The target was a 4Fe-4S ferredoxin-type domain-containing protein from Eubacteriales.

Target sequence: MKNDFRGNCVYCGHCQPCPSEIDIATVNKYMDIARLTPEHVPPSIKSHYQNLLHRGDECIGCRSCEKRCPFGVPVIENMAEASRVFGMGGNKASAE

Starting nanobody, numbered sequentially rather than by an antibody scheme: EVQLVESGGGLVQAGGSLRLSCVASGIISYSTHHAWYRQPPGNERDWVATIRGDKIYYADSVKGRFTVSRDNAKNTLYLQMNSLEPEDTATYYCWDLYNNIWGQGTLVTVSS

Computed backbone of the complex, before any changes:
């Protein structure tokens, strides 16, 4: 039996704190928007993602967020997917 | 083909040590984002440690006992496990966070 259903983020913030300081709710929101038009992700959403201080590629996989989430959101998978959809961000504060 | 292959698991008595290896091949040999997870029998996978670039992060339950290191020339990630406890019994997995690729796992059994 296959369990493909995952909970959806309601942007409540109970997942915080994140050790990488990722604004998880905001990244999840941008992913929800991107999933509405997967063939053409709006350029404005890509730009907003790139302007985040900490982006999905900074996730360390610690699962602290998923343990706090009452809705079963697959946060780590969402962070990895955001990195693939929106790309790796530029760093103004540090190299690489 | 891109693969992660774990090895080094086995049976050890409480207080003992083991070193696990995770060998990366193919495109993921360029990745600097790897994690160790473990799945105790009958339980969910849980996080153990992450290496991300030069930084290493540990779960509280393993801090001071487990050490991650990496040999970039061999594309190998290591997990040195000391002062093992029966609660450390699990299948240990290596995970490439960036590519979302898991190894097949290596079993560690710690007897009391």
């Amino acid at each position: 039996m296959k369990n493909d259903f995952r909970g959806n983020c309601v942007y409540c913030g109970h997942c915080q704190p994140c050790p990488s300081e990722i604004d998880i709710a905001t990244v999840n929101k941008y992913m929800d928007i991107a999933r509405l038009t997967p063939e053409h992700v709006p350029p404005s959403i890509k730009s907003h993602y790139q302007n985040l201080l900490h982006r999905g590629d900074e996730c360390i996989g610690c699962r602290s967020c998923e343990k706090r989430c009452p809705f079963g959101v697959p946060v780590i998978e969402n962070m990895a997917e955001a990195s693939r959809v929106f790309g790796m961000g530029g760093n103004k504060a540090s190299a690489e | 083909e891109v693969q992660l292959v774990e090895s080094g698991g086995g049976l050890v008595q409480a207080g003992g040590s083991l070193r696990l290896s995770c060998v990366a091949s193919g495109i993921i040999s360029y990745s600097t984002h790897h994690a160790w997870y473990r799945q105790p029998p009958g339980n969910e996978r849980d996080w153990v440690a992450t290496i991300r670039g030069d930084k290493i992060y540990y779960a509280d339950s393993v801090k001071g006992r487990f050490t991650v290191s990496r040999d970039n020339a061999k594309n190998t990630l290591y997990l040195q496990m000391n002062s093992l406890e029966p609660e450390d019994t699990a299948t240990y997995y290596c995970w490439d966070l960036y590519n979302n690729i898991w190894g097949q796992g290596t079993l560690v059994t710690v007897s009391s």

All structures and binding outcomes here were computed from modeled complexes, not measured.

Trial 1 changed the binder's Arg52 to Phe, Tyr57 to Asn and Tyr98 to Ser. The original side chains rested against target Glu58, Ile60 and Met88, respectively. Together the substitutions probably impaired binding relative to the starting design, which stayed the reference. No reliable pose emerged. Losing two tyrosine rings may have removed useful nonpolar contact, but no single substitution could be blamed.

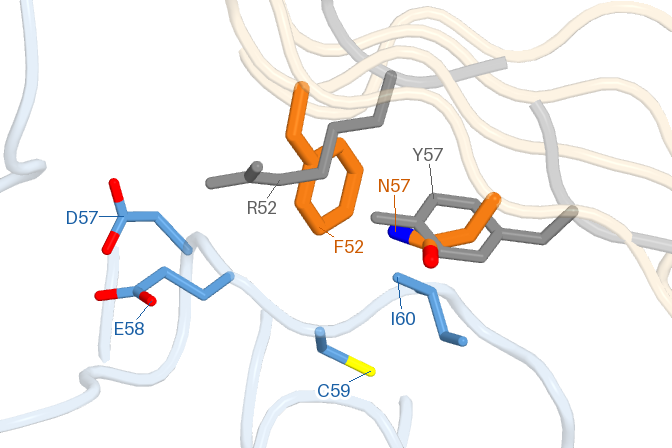
Arg52 to Phe and Tyr57 to Asn near target Asp57, Glu58, Cys59 and Ile60, with old side chains gray, new ones orange and target residues blue. In every panel, a dashed line is a polar contact in that particular model; the discussion ignores those that don't recur across predictions.

Trial 2 changed Tyr57 to Phe in the binder's CDR2, where the tyrosine lay against target Ile60. Following this substitution, predicted binding was about as tight as before, and the reference stood. Phenylalanine kept the contact, suggesting that the hydroxyl was dispensable. Elsewhere, binder His33 gained a hydrogen bond to the backbone of target Cys59.

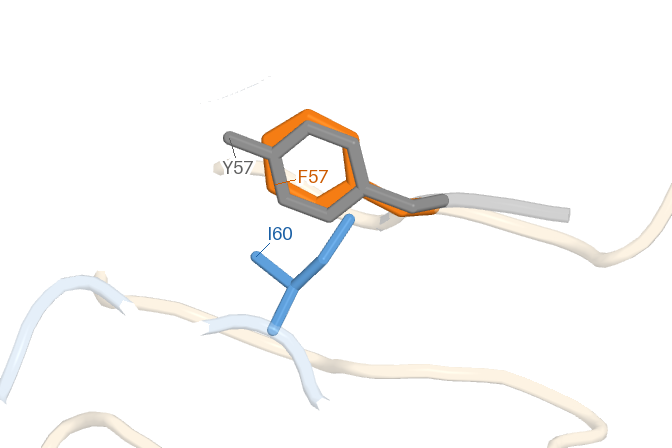
Tyr57 to Phe beside target Ile60.

Trial 3 changed binder Arg52 to Glu, Tyr57 to Trp and Leu97 to Tyr. Arg52 had touched target Glu58, and the other two target Ile60. With these installed, the binder was predicted to be roughly equivalent and was not adopted. In a shifted pose, Glu52 formed a salt bridge with target Lys92, Trp57 stayed on Ile60, and Tyr97 hydrogen-bonded to the target backbone at Gly56, Met79 and Ala80. Hidden costs may have offset these new bonds.

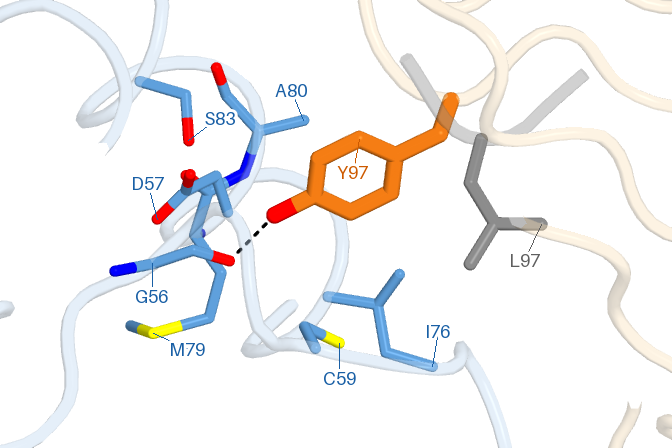
Leu97 to Tyr among target Gly56, Asp57, Cys59, Met79 and Ala80.

Trial 4 changed binder Tyr57 to Ser, replacing the ring that met target Ile60. The variant was predicted to bind less avidly than the reference and was dropped. It had no dependable pose. Since phenylalanine had been tolerated, the likely problem was that small, polar serine could not cover the isoleucine.

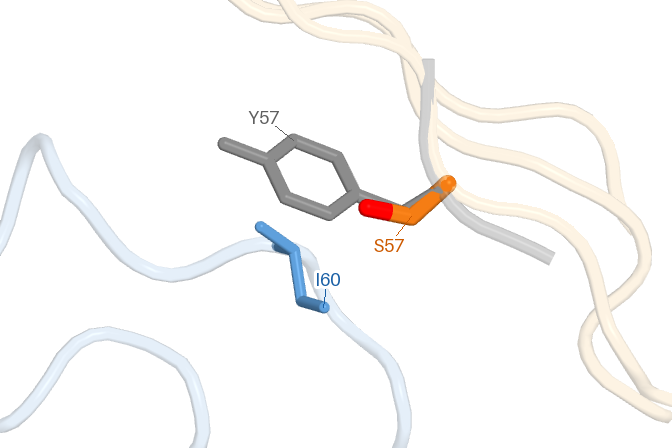
Tyr57 to Ser beside target Ile60.

Trial 5 changed binder Thr32 to Tyr in CDR1, Gly53 to Arg in CDR2 and Tyr98 to Leu in CDR3. Only Tyr98 had a consistent contact, with target Met88. The computed verdict was improvement, and this design became the reference. Leu98 kept the Met88 contact and added a hydrogen bond from its backbone to target Arg84. Arg53 grazed target Asp57 and Met88, while Tyr32 found no steady partner. Leucine may have fitted the flexible methionine better, though the credit could not be divided.

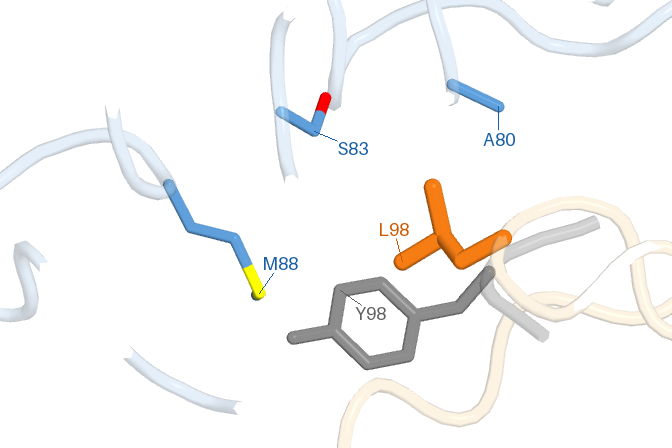
Tyr98 to Leu near target Ala80, Ser83 and Met88.

Trial 6 changed binder Thr50 to Met, Tyr57 to Leu and Trp95 to Phe. Thr50 and Tyr57 both touched target Ile60, with Thr50 also hydrogen-bonding to its backbone, and Trp95 leaned on target Ile76. The model indicated severely impaired binding, so none was kept. No pose could be trusted. Methionine lacks threonine's hydroxyl and the other two side chains shrank, so any of the three could have contributed.

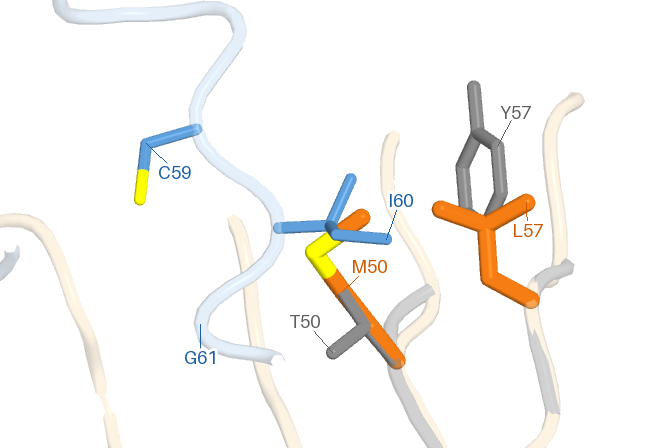
Thr50 to Met and Tyr57 to Leu, overlaid on the reference pose near target Cys59, Ile60 and Gly61.

Trial 7 changed binder Thr50 to Tyr alone, at the position that contacted target Ile60 and bonded to its backbone. This probably impaired binding greatly, and Thr50 stayed. The model did not settle on a convincing complex. A long aromatic side chain likely crowded the target loop and put its hydroxyl too far out to replace threonine's.

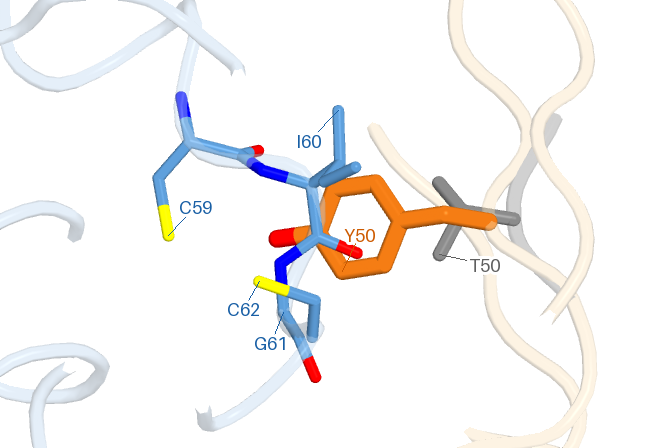
Thr50 to Tyr, overlaid on the reference pose near target Cys59, Ile60, Gly61 and Cys62.

Trial 8 changed His33 to Ala in the binder's CDR1. The histidine touched target Asp57 and hydrogen-bonded to the backbone of target Cys59. Following the substitution, the binder was predicted to bind more tightly, and it became the reference. Ala33 only brushed target Cys59 and Ile60, but the pose shifted. Binder Tyr32 reached target Asp57 and Ser83, and binder Trp95 reached target Gly61, while binder Leu97 left Ile60. Removing the histidine apparently made room for a fit worth more than its hydrogen bond.

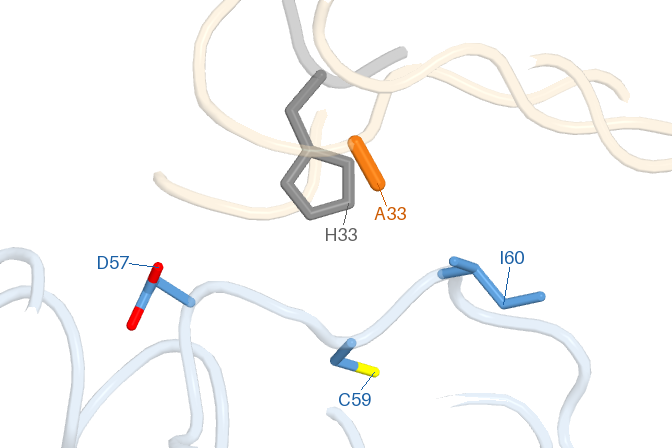
His33 to Ala near target Asp57, Cys59 and Ile60.

Trial 9 changed binder Ser29 to Tyr, at a CDR1 position with no lasting target contact. With tyrosine installed, the binder was predicted to be superior and became the reference. Tyr29 settled against target Met88, and the pose moved again, letting binder Tyr32 hydrogen-bond to the target backbone at Gly56, Met79 and Ala80. Binder Asp46 lost its salt bridge to target Lys67, and binder Trp47 and Trp95 left target Gly61. Aromatic rings pair well with methionine, and this one may have steadied CDR1 with Tyr32 in place.

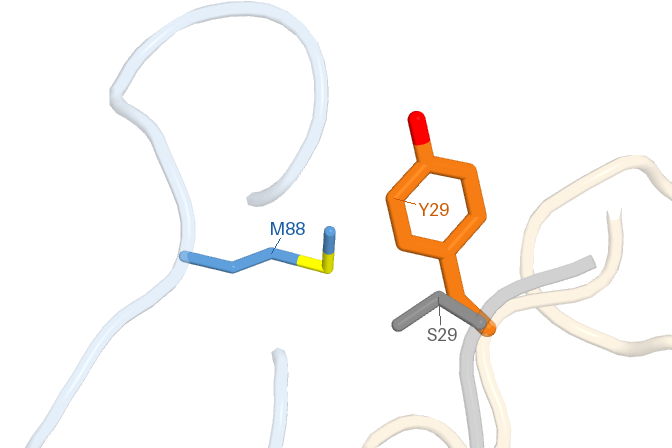
Ser29 to Tyr beside target Met88.

Trial 10 revisited binder Tyr57 to Phe, with the tyrosine still against target Ile60. The variant was expected to bind about as well as the reference and was not carried forward. Phenylalanine again preserved the contact, consistent with the ring doing the work.

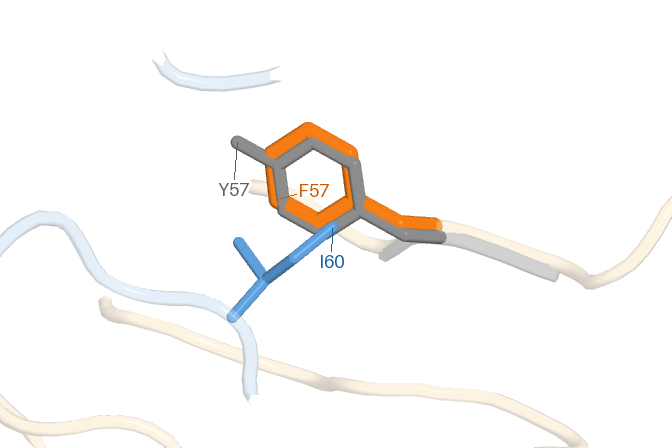
Tyr57 to Phe next to target Ile60.

Trial 11 changed binder Ile27 to Asn, at a CDR1 position lacking any regular target contact. The predicted verdict was essentially no change, and the reference remained. Asparagine found no partner either, which probably explained why polarity mattered so little there.

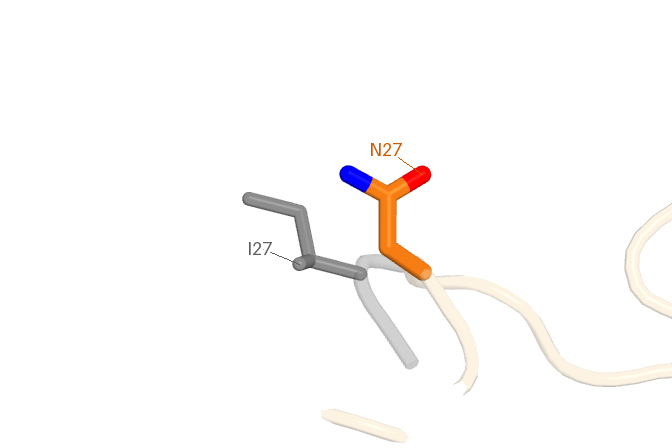
Ile27 to Asn, with no target residue close enough to draw.

Trial 12 changed binder Ile56 to Thr, Tyr57 to Phe and Asn99 to Tyr. Of the original residues, only Tyr57 consistently touched the target, at Ile60. The model pointed to impaired binding, and the set was discarded. Phe57 held its contact, Thr56 made none, and Tyr99 skimmed target Arg84. Binder Tyr32 lost its bonds to the target backbone, while binder Asp46 gained salt bridges to target Arg63 and Lys67. Since Phe57 had been neutral, suspicion fell on the other two substitutions.

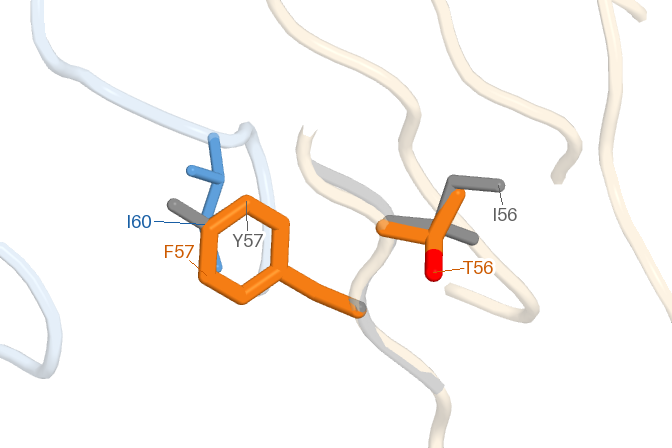
Tyr57 to Phe and Ile56 to Thr, with target Ile60.

Trial 13 changed binder Asn99 to Tyr alone, at a CDR3 position with no steady target partner. This probably impaired binding, and Asn99 was retained. Tyr99 again made only glancing contact with target Arg84, and binder Tyr32 again lost its hydrogen bonds as the Asp46 salt bridges formed. The extra bulk may have disturbed the seating of the binder's loops, at a cost the salt bridges did not repay.

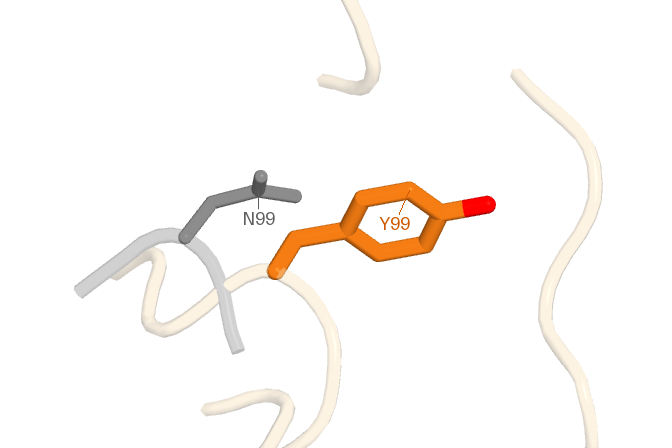
Asn99 to Tyr, with no target residue near enough to show.

Trial 14 changed Ile56 to Thr alone, where the binder's CDR2 made no sustained target contact. Following this substitution, predicted binding was about as tight as for the reference, which stood. Threonine also stayed clear of the target, leaving Asn99 to Tyr as the likely cause of the loss in trial 12.

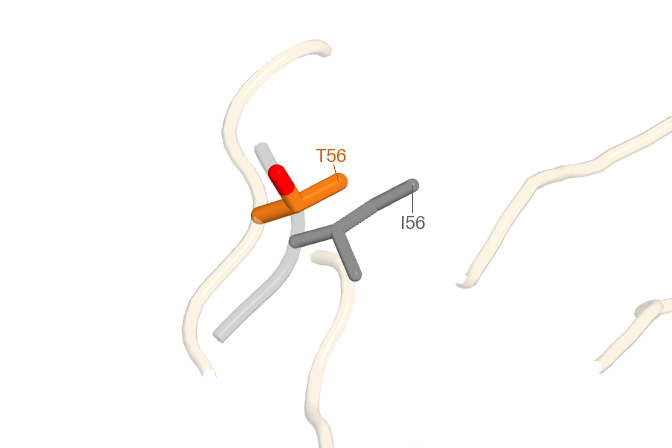
Ile56 to Thr, with no target residue within drawing range.

Trial 15 changed binder Ala33 to Gln, Thr50 to Ser and Leu98 to Val. Ala33 now lay against target Ile60, as did Thr50 with its hydrogen bond, while Leu98 touched target Met88 and bonded through its backbone to target Arg84. With these installed, the binder was predicted to be far inferior and was set aside. Ser50 preserved threonine's contacts, but Val98 lost the Arg84 bond. Gln33 bonded to the backbone of target Asp57, while binder Tyr32 lost hold of target Gly56, Asp57 and Met79. Renewed bulk at position 33 may have displaced Tyr32, although this was not isolated.

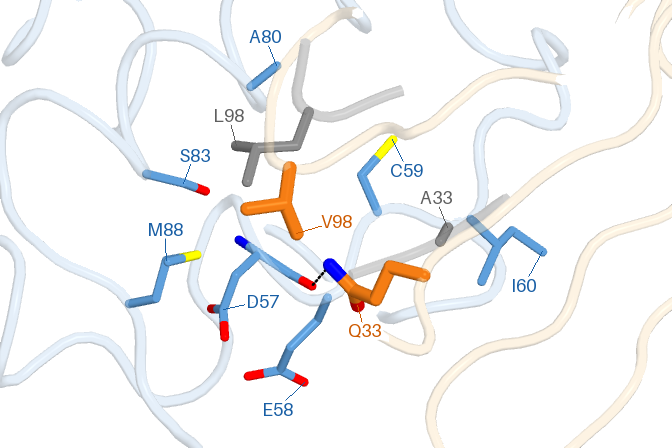
Leu98 to Val and Ala33 to Gln near target Asp57, Cys59, Ile60 and Met88.

Trial 16 changed binder Ala33 to Pro, replacing the methyl group that met target Ile60. The variant was predicted to bind much less avidly and was dropped. Pro33 merely brushed target Cys59, and binder Tyr32 lost its hydrogen bonds. Proline is compact, but its ring restricts the backbone and probably distorted CDR1.

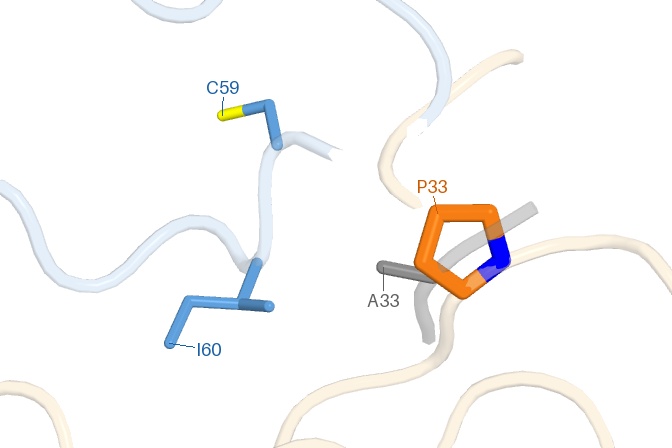
Ala33 to Pro near target Cys59 and Ile60.

Trial 17 changed binder Tyr32 to Pro. The tyrosine bonded to the target backbone at Gly56, Met79 and Ala80 and nestled among target Asp57, Ala80, Ser83 and Met88. The computed verdict was severe impairment, and Tyr32 stayed. Pro32 scarcely reached Met88, the pose shifted, and binder Ala33 and Leu97 parted from target Ile60 and Ile76, respectively. Losing both ring and hydroxyl while stiffening the loop likely undid this anchor.

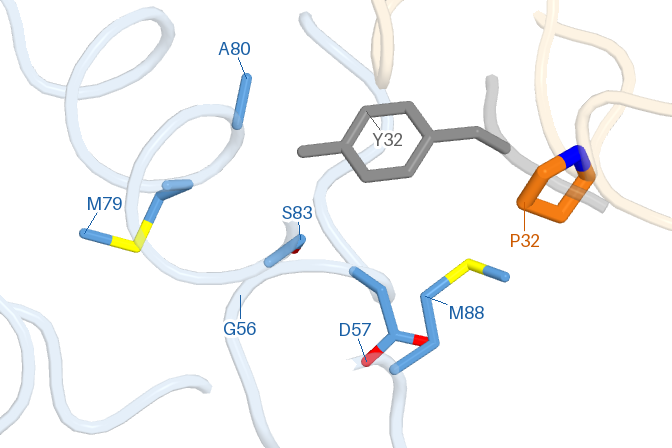
Tyr32 to Pro among target Gly56, Asp57, Met79, Ala80, Ser83 and Met88.

Trial 18 changed binder Tyr32 to Phe, removing only the hydroxyl from that same set of contacts. The model indicated impaired binding, and the reference held. Phe32 still touched target Asp57, Ser83 and Met88 but made no hydrogen bonds. The loss was milder than with proline, suggesting that ring and hydroxyl both contributed.

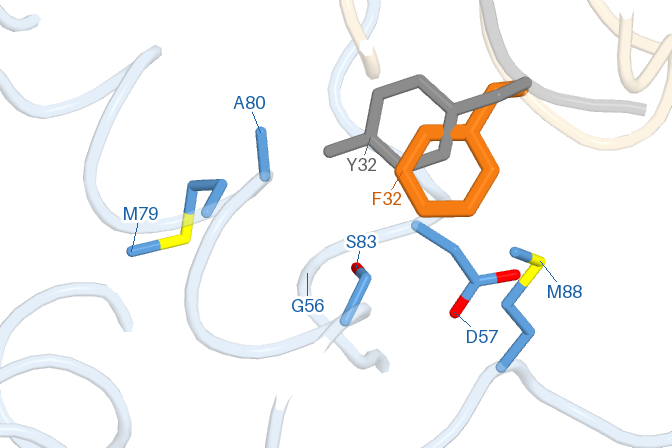
Tyr32 to Phe among target Gly56, Asp57, Met79, Ala80, Ser83 and Met88.

Trial 19 changed binder Ser31 to Tyr, Tyr32 to Phe and Tyr57 to Asp. Ser31 had grazed target Asp57, Tyr32 had bonded to the target backbone, and Tyr57 had covered target Ile60. The combination probably impaired binding greatly and was not kept. Tyr31 reached target Asn91, Phe32 lacked the hydrogen bonds, and the binder's new Asp57 sat against Ile60. A charge on that nonpolar side chain plausibly deepened the loss seen with Phe32 alone, though Tyr31 could also have contributed.

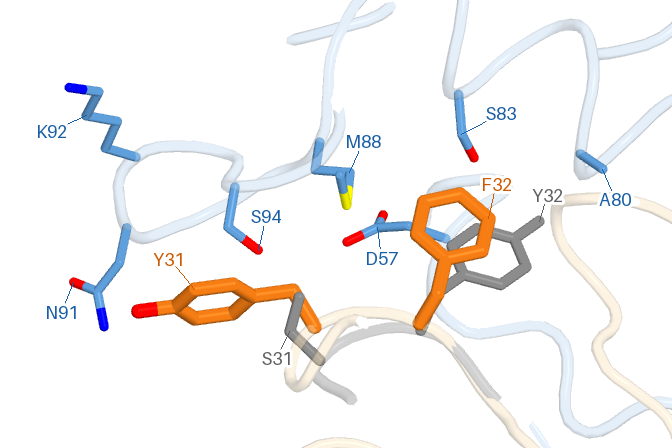
Tyr32 to Phe and Ser31 to Tyr near target Asp57, Ala80, Ser83, Met88 and Asn91.

The best design overall came from trial 9 and carried Ser29 to Tyr, Thr32 to Tyr, His33 to Ala, Gly53 to Arg and Tyr98 to Leu. It was predicted to bind far better than the starting nanobody, with moderate confidence in the modeled interface.

Final sequence: EVQLVESGGGLVQAGGSLRLSCVASGIIYYSYAHAWYRQPPGNERDWVATIRRDKIYYADSVKGRFTVSRDNAKNTLYLQMNSLEPEDTATYYCWDLLNNIWGQGTLVTVSS

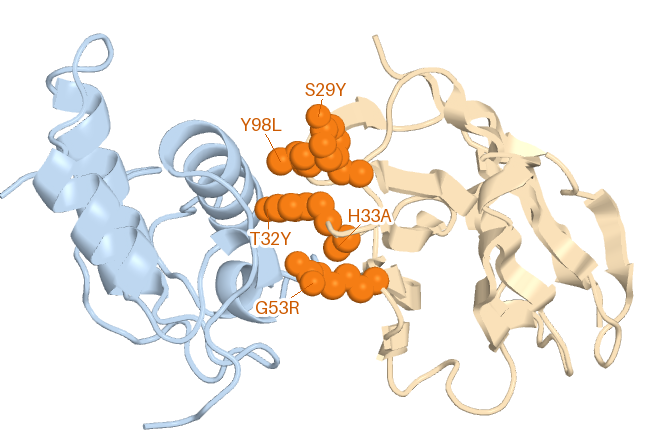
The whole final complex, with the target pale blue, the binder pale orange and side chains that differ from the start as orange spheres.

The predictions favored a binder that engaged both the target loop around Ile60 and the neighboring helices. Binder position 32 needed tyrosine, its hydroxyl reaching the target backbone at Gly56, Met79 and Ala80, and position 33 did best with alanine, which apparently left it room. Target Met88 suited the binder's aromatic Tyr29 and aliphatic Leu98. Target Ile60 favored a short hydroxyl-bearing side chain at binder position 50 and an aromatic ring at 57.

Other contacts were present but never tested singly. Binder Trp95 and Leu97 met target Ile76, and binder Arg52 paired with target Asp57. In the binder's framework, Trp47 lay against target Ile60 and Cys62, Tyr37 bonded to the backbone of target Gly61, and Glu44 paired with target Arg63.

Binder positions 27 and 56 tolerated polar replacements. The predictions disfavored proline at 32 or 33, a bulky ring at 50 or 99, serine at 57, and substitutions that gained contacts elsewhere at the cost of Tyr32's hydrogen bonds.